Mutations in an antibody Fv designed against a bacterial UPF0175 family protein

The target was a bacterial UPF0175 family protein, or possibly one domain of it: MPLKKIELSFPSEVLEMLATTYQDNADVIKEAAVLELYREGKISSGKAAEMLGMDRFEFIKYAGKKGIPFIRITPEELEEEVRLLEKI

The starting Fv, with its heavy and light chains each numbered sequentially: VH: EVKLEESGGGLVQPGGSMKLSCAASGFTFSQAEMDWVRQSPEKGLEWVAEIYPKRLLRATNYAESVKGRFTISRDDSRSVVYLQMNNLKPEDTGIYYCTGDSQTYWGQGTTLTVSS VL: DIVLTQSPASLAVSLGQRATISCRASESVILDGVSLLNWFQQKAGQPPKFLIYAASKLQSGVPARFSGSGSGTDFSLIIHPVEEDDTAVYFCQQVKGITDTFGGGTKLEIK

This is the structural model for those sequences.
């Protein structure tokens, strides 16, 4: 995956709200962008994990702790939920 | 060879404080999730706290039973993870394991006893 | 918290036979098509050792005689053939909830 860099300008008070250091601000913005693309379903959990430098199982665990799965269910998960309900 | 070495356990009275340390080597510490897991005869294995690497903003999570009393932190330059424990209760008694890389690696544990 | 109930609490199995250890979760542990359920082995006097993640995937260096199955709420750890070195307590763990939780453990003895 080729990397591109962009330069962004924010009001200083916004940067102070994000994090305590300049490098931490970049990390916050990158994570937020990746998590949002995943939340929208525009990238898979595998792609999101790659972009954040983590394995897929770890990303899914991390995203779950951030609450993301409560707003999205995969077709496979939906089929499994229906199957379990039918067995009741 | 991966090594995780806990230290700082001992005997402490209820209401007291203790800080555990875990020195790590043999894996890329700065990129690994680190955890504390404790074990007691009464409660078995109990996850205590986790801290993520810097690329995940060193995010932390805590078991409900320790939230507000315990603080996990890490020093990536020294490859050490810490657990600051305040307002200790007898229920906190147990063996405390440091774990690395999403619990792939485990230390030998250090024993905390909270008793009068 | 998601409660994990293991059964049986203990079992004795003859050398070379099959051991099956069950873990049931109080709610589904699936996220994004993956069961967030792990298995650990703990031998006397040692820390736990990671065996299986995602219900069925073996950690590096774990013998193929260990396997995991199940999805959602009902999971099994299977050891076949059982060897003397397998005498240990086995724990399941879920990592879907904000609080990770472990089962109560199942003690395996070799007759």
């Amino acid at each position: 995956m080729p990397l591109k860099k962009i330069e962004l300008s924010f009001p200083s008070e916004v940067l102070e709200m994000l994090a305590t250091t300049y490098q931490d601000n970049a990390d916050v913005i990158k994570e937020a962008a990746v998590l949002e693309l995943y939340r929208e379903g525009k990238i898979s959990s595998g792609k999101a994990a790659e972009m954040l430098g983590m394995d897929r199982f770890e990303f899914i665990k991390y995203a779950g702790k951030k609450g993301i799965p409560f707003i999205r269910i995969t077709p496979e998960e939906l089929e499994e939920e229906v199957r379990l309900l039918e067995k009741i | 060879e991966v090594k995780l070495e806990e230290s700082g356990g001992g005997l402490v009275q209820p209401g007291g404080s203790m800080k555990l340390s875990c020195a790590a080597s043999g894996f890329t510490f700065s990129q690994a999730e680190m955890d504390w897991v404790r074990q007691s005869p009464e409660k078995g294995l109990e996850w205590v706290a986790e801290i993520y690497p810097k690329r995940l903003l060193r995010a932390t999570n805590y078991a409900e039973s320790v939230k507000g009393r315990f603080t996990i932190s890490r020093d990536d330059s020294r490859s050490v993870v810490y657990l600051q424990m305040n307002n200790l209760k007898p229920e906190d008694t147990g063996i405390y394991y440091c774990t690395g890389d999403s619990q792939t690696y485990w230390g030998q544990g250090t024993t905390l006893t909270v008793s009068s | 918290d998601i409660v994990l109930t293991q059964s049986p609490a203990s079992l004795a199995v003859s050398l070379g036979q099959r051991a099956t250890i069950s873990c049931r979760a109080s709610e589904s542990v699936i996220l994004d098509g993956v069961s967030l359920l792990n298995w650990f082995q703990q031998k006397a006097g040692q820390p736990p050792k990671f065996l299986i993640y995602a219900a069925s995937k073996l950690q590096s260096g774990v013998p193929a005689r260990f396997s995991g199955s199940g999805s959602g709420t009902d999971f099994s750890l299977i050891i076949h053939p059982v060897e003397e070195d397998d005498t240990a307590v086995y724990f399941c763990q879920q990592v879907k909830g904000i609080t990770d939780t472990f089962g109560g453990g199942t003690k395996l003895e070799i007759k």

All structures and outcomes described here are predictions from a structural model, and none has been verified by measurement.

Round 1. The light L31P variant showed reduced predicted binding to the target. Leu31, in CDR-L1, had packed against Ile60 on a target helix. The proline variant gave no reliable pose, so its contacts could not be read. Proline restricts the backbone and lacks an amide hydrogen, and it may have distorted the loop that also carries light Asp32, Val34 and Leu36. The starting design remained the current lead.

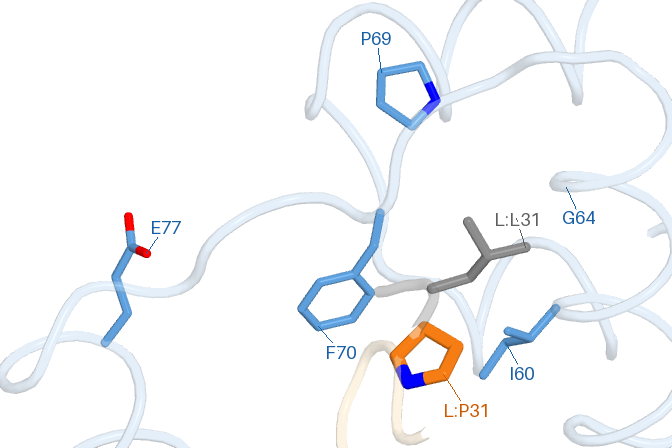
Light L31P near target Ile60, Gly64, Pro69 and Phe70, with the old side chain in gray, the new one in orange and target residues in blue. Only one of the repeated predictions is pictured each time, with dashes for its possible hydrogen bonds; a bond that most other predictions lack is treated as absent in the text.

Round 2. Checked in silico, light Y53R looked like an upgrade. This framework tyrosine had lain against target Phe57. Arginine kept that packing and added a salt bridge to Asp55, in a neighboring target loop. Its long stem can rest on an aromatic ring while its charged tip reaches a carboxylate, which plausibly explained the advantage over tyrosine in this setting. The variant became the current lead.

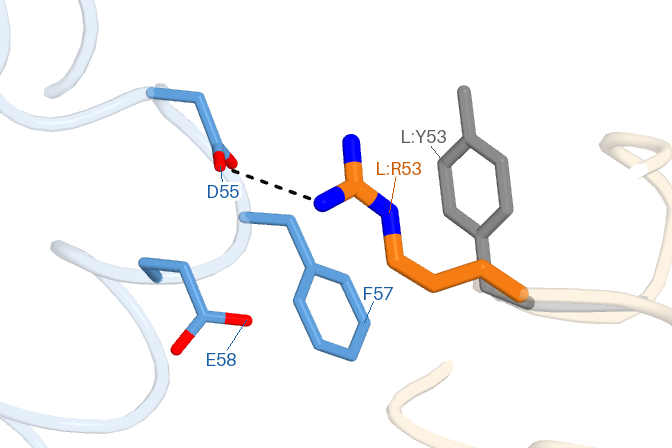
Light Y53R with target Asp55, Phe57 and Glu58.

Round 3. With heavy S102A, one would expect binding about as tight as that of the current lead. Ser102, in CDR-H3, had hydrogen-bonded to target Glu58, whereas alanine, lacking the hydroxyl, only grazed Glu58 and Lys61. The bond apparently contributed little, as can happen when water serves a carboxylate just as well. Serine was retained.

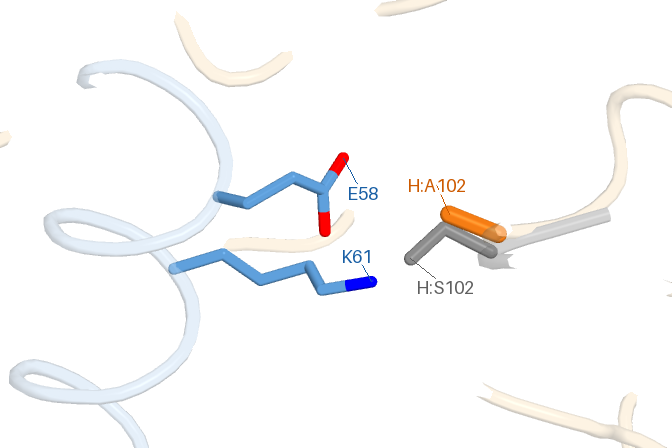
Heavy S102A with target Glu58 and Lys61.

Round 4. Heavy S102G combined with light R53Y was predicted to bind more weakly than the current lead. Glycine gave up the hydrogen bond to target Glu58 and made only marginal contact with Lys61. The restored tyrosine still packed on target Phe57 but had no salt bridge to Asp55. Since this reversed the favorable change of round 2, it was the likelier culprit, though this pair alone could not separate the effects. Neither mutation was kept.

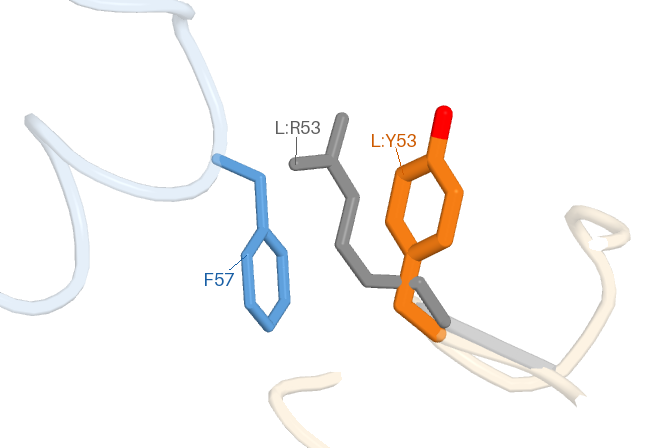
Light R53Y beside target Phe57, with the old binder superimposed on the new pose.

Round 5. The complex bearing light L31Q was predicted to be about as tight as that of the current lead. Glutamine packed against target Ile60, as leucine had, presumably through its methylene groups. The position therefore seemed not to need a fully hydrophobic side chain, which fitted the idea that proline's difficulty lay in the backbone. Leucine stayed.

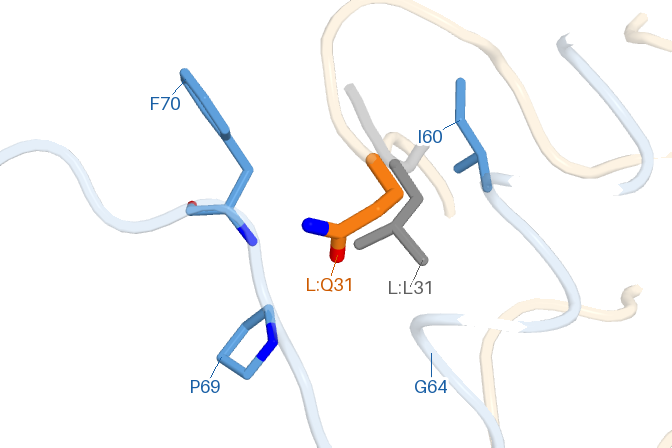
Light L31Q with target Ile60, Gly64, Pro69 and Phe70.

Round 6. Heavy S102G on its own came out as neutral for computed affinity. The hydrogen bond to target Glu58 disappeared again, and glycine scarcely reached that residue. Alanine and glycine thus both suggested that the serine hydroxyl was dispensable. Because this variant was made from the same lead as round 4, it also pointed to light R53Y as the source of that earlier loss. The current lead was unchanged.

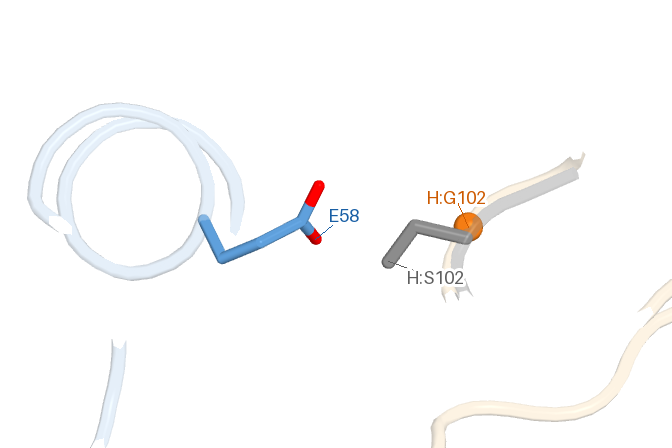
Heavy S102G beside target Glu58, with the old binder overlaid on the new pose.

Round 7. The variant carrying light V95L and light D100E, both in CDR-L3, showed improved predicted binding. Leu95 packed on target Phe57 and Lys61, as valine had. Asp100 had formed a salt bridge with target Lys65; the longer glutamate paired with both Lys61 and Lys65 and also packed along Lys65. Heavy Glu50 gained a salt bridge to target Lys61, and heavy Asn61 came to rest against target Lys65. Better engagement of these lysines, one helical turn apart, was a reasonable explanation, but neither mutation was tested alone. Both entered the current lead.

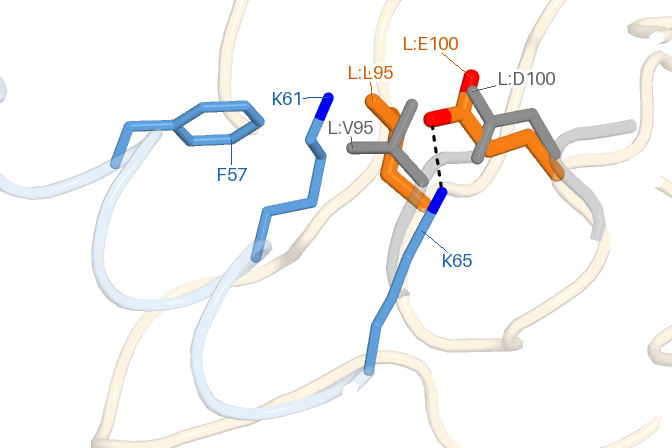
Light V95L and D100E with target Phe57, Lys61 and Lys65.

Round 8. In the model, heavy L56V with light V34L looked like a wash. Heavy Leu56, in CDR-H2, had covered target Leu52, Met54 and Tyr62, and the shorter valine reached only Tyr62. Meanwhile heavy Tyr52 picked up packing on target Met54, and heavy Arg55 on Gly53, perhaps making up the difference. In CDR-L1, Leu34 met target Phe57 and Ile60 just as valine had. These hydrophobic patches seemed to accept modest changes in size, at least together. Neither mutation was carried forward.

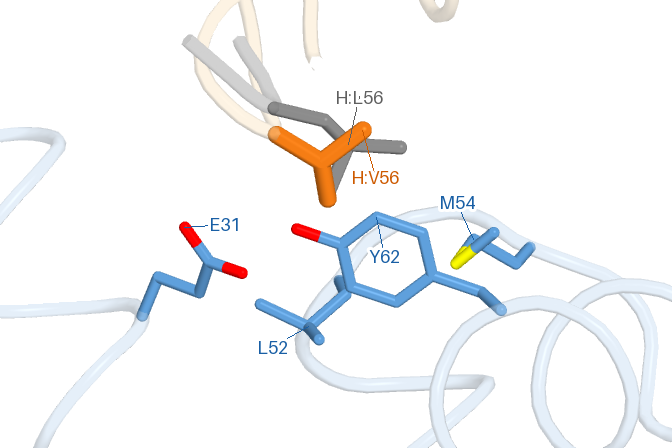
Heavy L56V with target Glu31, Leu52, Met54 and Tyr62.

Round 9. One would expect the heavy R55Y variant to bind about as tightly as the current lead. Arg55, in CDR-H2, had hydrogen-bonded to the backbone of target Leu52 and Gly53. Tyrosine dropped those bonds and packed on Met54 instead, while light Leu95 lost its contact with target Phe57. Either the new packing offset the losses or the backbone bonds had been worth little. Arginine remained in the lead.

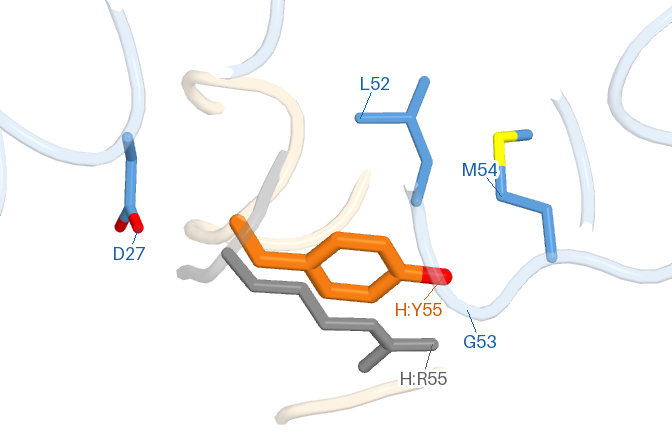
Heavy R55Y with target Asp27, Leu52, Gly53 and Met54.

Round 10. Heavy L56W together with light E100W was predicted to bind far more weakly than the current lead. Trp56 still packed on target Met54 and Tyr62, lost Leu52, and gained packing and a hydrogen bond with Glu31. Trp100 lay against target Lys61 and Lys65 but could not replace glutamate's salt bridges. The pose shifted, and heavy Glu50 lost its salt bridge to target Lys61, heavy Arg55 its bond to the Gly53 backbone, and heavy Leu57 its packing on Asp27. Added bulk and lost charge pairing could both have contributed, so neither tryptophan could be singled out. Both were discarded.

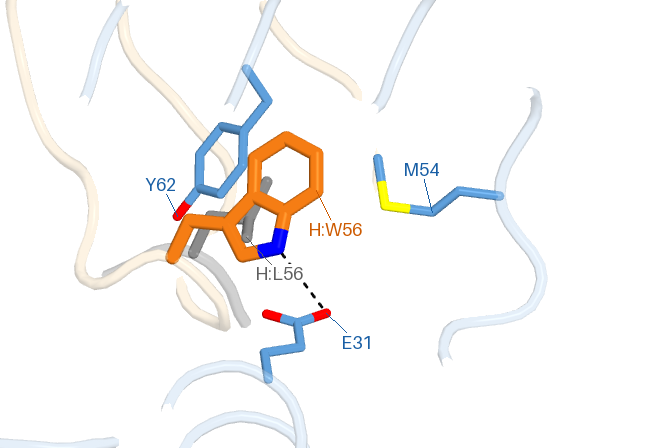
Heavy L56W with target Glu31, Met54 and Tyr62, the old binder laid onto the new pose.

Round 11. The complex with heavy R55E and light L31E was likely no tighter or looser than that of the current lead, according to the model. Heavy Glu55 could not donate arginine's hydrogen bonds to the backbone of target Leu52 and Gly53, and merely brushed target Glu31. Light Glu31 kept the packing on target Ile60, extended it to Pro69 and Phe70, and hydrogen-bonded to the Phe70 backbone. A gain may have cancelled a loss, although both positions had already tolerated substitution singly. The lead stood.

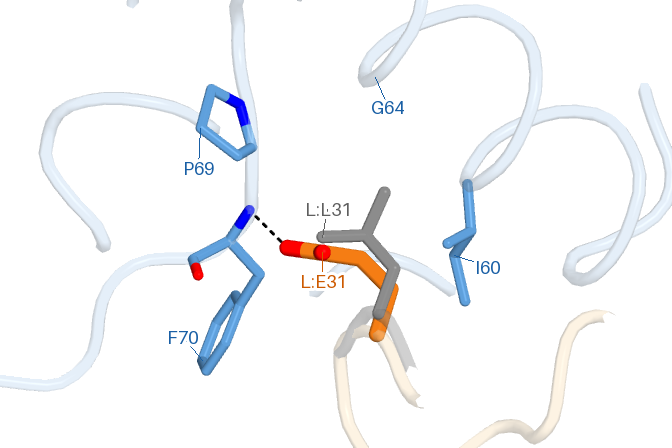
Light L31E with target Ile60, Gly64, Pro69 and Phe70.

Round 12. Light S35F with light R53V was also neutral for predicted affinity. Position 35, in CDR-L1, hardly contacted target Phe57 as either serine or phenylalanine. Arg53, which in this lead bridged to both target Asp55 and Glu58, gave way to a valine that kept only the Phe57 packing. The contacts did not explain why this cost nothing when the return to tyrosine had. Phe35 may have compensated indirectly, or valine may simply fit better than tyrosine; either way, the salt bridges could not be called essential. Neither mutation was adopted.

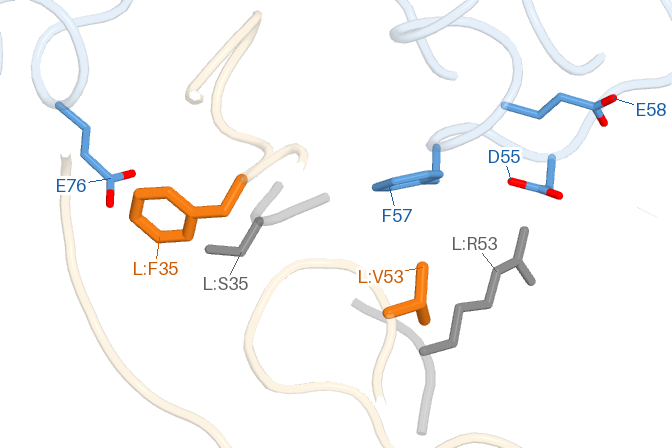
Light R53V and S35F with target Asp55, Phe57, Glu58 and Glu76.

Round 13. The heavy E33R and heavy R55K variant showed stronger binding in the predictions. Glu33, in CDR-H1, had paired with target Lys61, but in the starting design it also sat close to the like-charged Glu58. Arginine formed a salt bridge with Glu58 and packed along Lys61, despite their shared positive charge. Lys55 kept the backbone bond to target Gly53 but not to Leu52, and heavy Glu50 stopped packing on target Lys65. With Lys61 already served by heavy Glu50 and light Glu100, a partner for Glu58 may have been more useful, though the two mutations were not separated. Both joined the current lead.

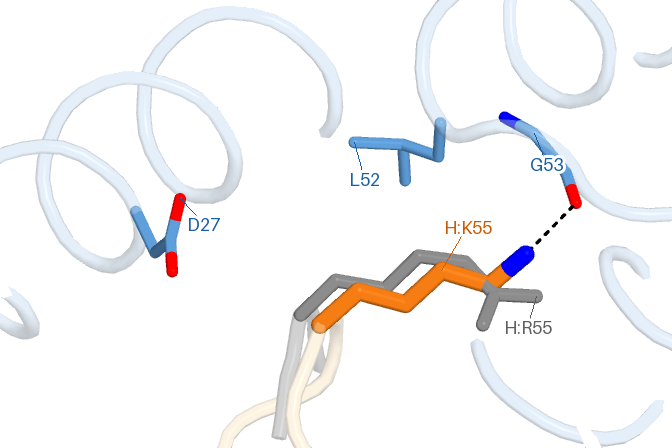
Heavy R55K with target Asp27, Leu52 and Gly53.

Round 14. Checked in silico, light D32W looked like a downgrade. Asp32, in CDR-L1, had hydrogen-bonded to target Tyr38 and Ser45 and packed on Ile60. Tryptophan kept the backbone hydrogen bond to target Arg56 and spread across Tyr38, Phe59, Ile60, Ala63 and Phe70, while heavy Lys54 gained a salt bridge to target Asp27. However, the bonds to Tyr38 and Ser45 were gone. Their hydroxyls apparently suited a small carboxylate well enough that broader packing could not make up for its loss. Aspartate was retained.

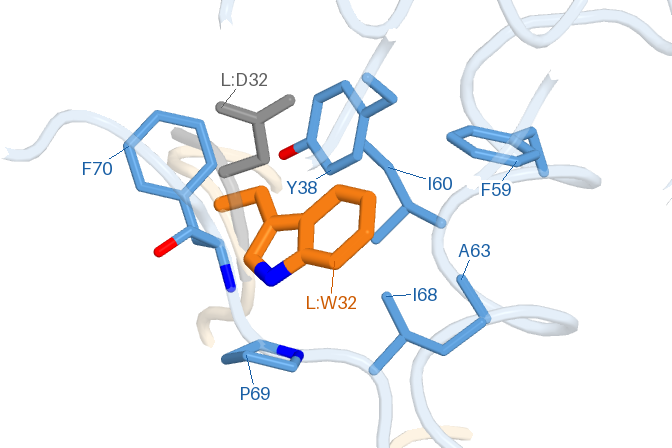
Light D32W with target Tyr38, Phe59, Ile60, Ala63 and Phe70.

Round 15. With heavy R33Q and heavy L56D, one would expect weaker binding than with the current lead. Gln33 hydrogen-bonded to target Lys61 but lost the salt bridge to Glu58. Asp56 still touched target Met54, left Tyr62, and brought a negative charge close to Glu31. Heavy Tyr52 also lost its hydrogen bond to target Lys61, and heavy Lys54 its salt bridge to Asp24. Both substitutions looked electrostatically unfavorable, and their shares of the loss could not be assigned. Neither was kept.

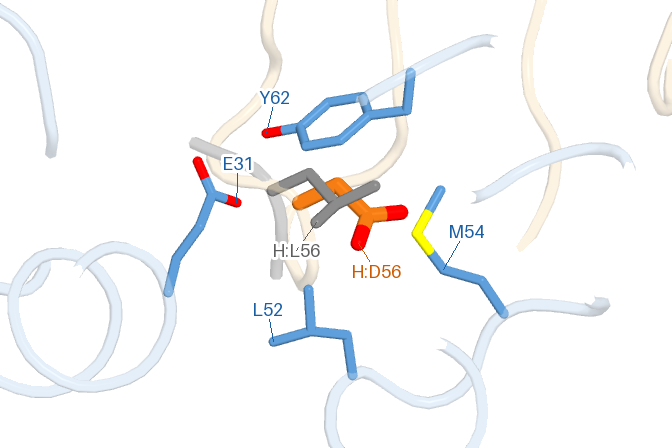
Heavy L56D with target Glu31, Leu52, Met54 and Tyr62.

Round 16. Heavy L56H was expected to bind on a par with the current lead. Histidine preserved leucine's packing on target Met54 and Tyr62, reached Leu52, and added a backbone hydrogen bond with Tyr62. Heavy Tyr52 gained packing on target Met54, heavy Ala59 on Tyr62, and light Asp32 on Phe70. The site evidently accommodated a medium-sized ring, but the contacts did not reveal why the additions brought no predicted gain. Leucine stayed.

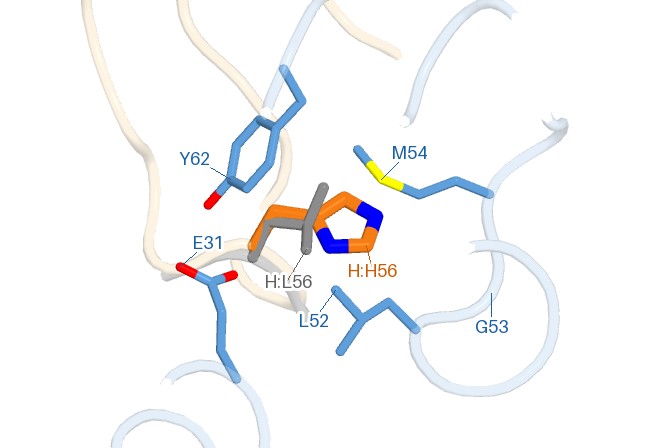
Heavy L56H with target Glu31, Leu52, Gly53, Met54 and Tyr62.

The best design overall was the lead from round 13, carrying heavy E33R and R55K and light Y53R, V95L and D100E. It was predicted to bind far better than the starting design, with moderate confidence in the modelled interface.

Its sequence was: VH: EVKLEESGGGLVQPGGSMKLSCAASGFTFSQARMDWVRQSPEKGLEWVAEIYPKKLLRATNYAESVKGRFTISRDDSRSVVYLQMNNLKPEDTGIYYCTGDSQTYWGQGTTLTVSS VL: DIVLTQSPASLAVSLGQRATISCRASESVILDGVSLLNWFQQKAGQPPKFLIRAASKLQSGVPARFSGSGSGTDFSLIIHPVEEDDTAVYFCQQLKGITETFGGGTKLEIK

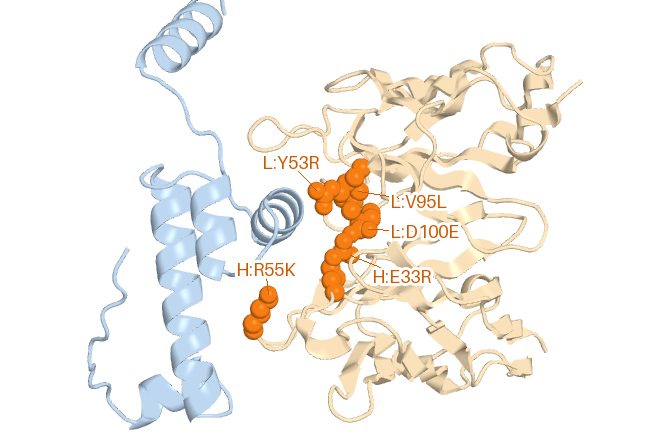
The final complex, with the target in pale blue, the binder in pale orange and side chains that differ from the start as orange spheres.

Against this target, the predictions favored complementary charges arranged around hydrophobic packing on the helix running from Phe57 to Lys65. Target Lys61 and Lys65 were best met by glutamates at heavy 50 and light 100, target Glu58 by arginine at heavy 33, and target Asp55 by arginine at light 53. Only the last was shown to help on its own, and even it could be replaced by valine alongside light Phe35. Aliphatic residues at light 34, 36 and 95 covered target Phe57, with the first two also meeting Ile60. A medium-sized uncharged residue at heavy 56 suited target Met54 and Tyr62, and aspartate at light 32 suited the hydroxyls of Tyr38 and Ser45.

Heavy 55, heavy 102 and light 31 were permissive, apart from proline at light 31. The predictions argued against that proline, tryptophan at light 32 and tyrosine at light 53. They also disfavored paired tryptophans at heavy 56 and light 100, and an acid at heavy 56 combined with loss of heavy Arg33. Extra contact alone did not reliably improve predicted binding; the favored designs added charge pairing while keeping most of the existing packing.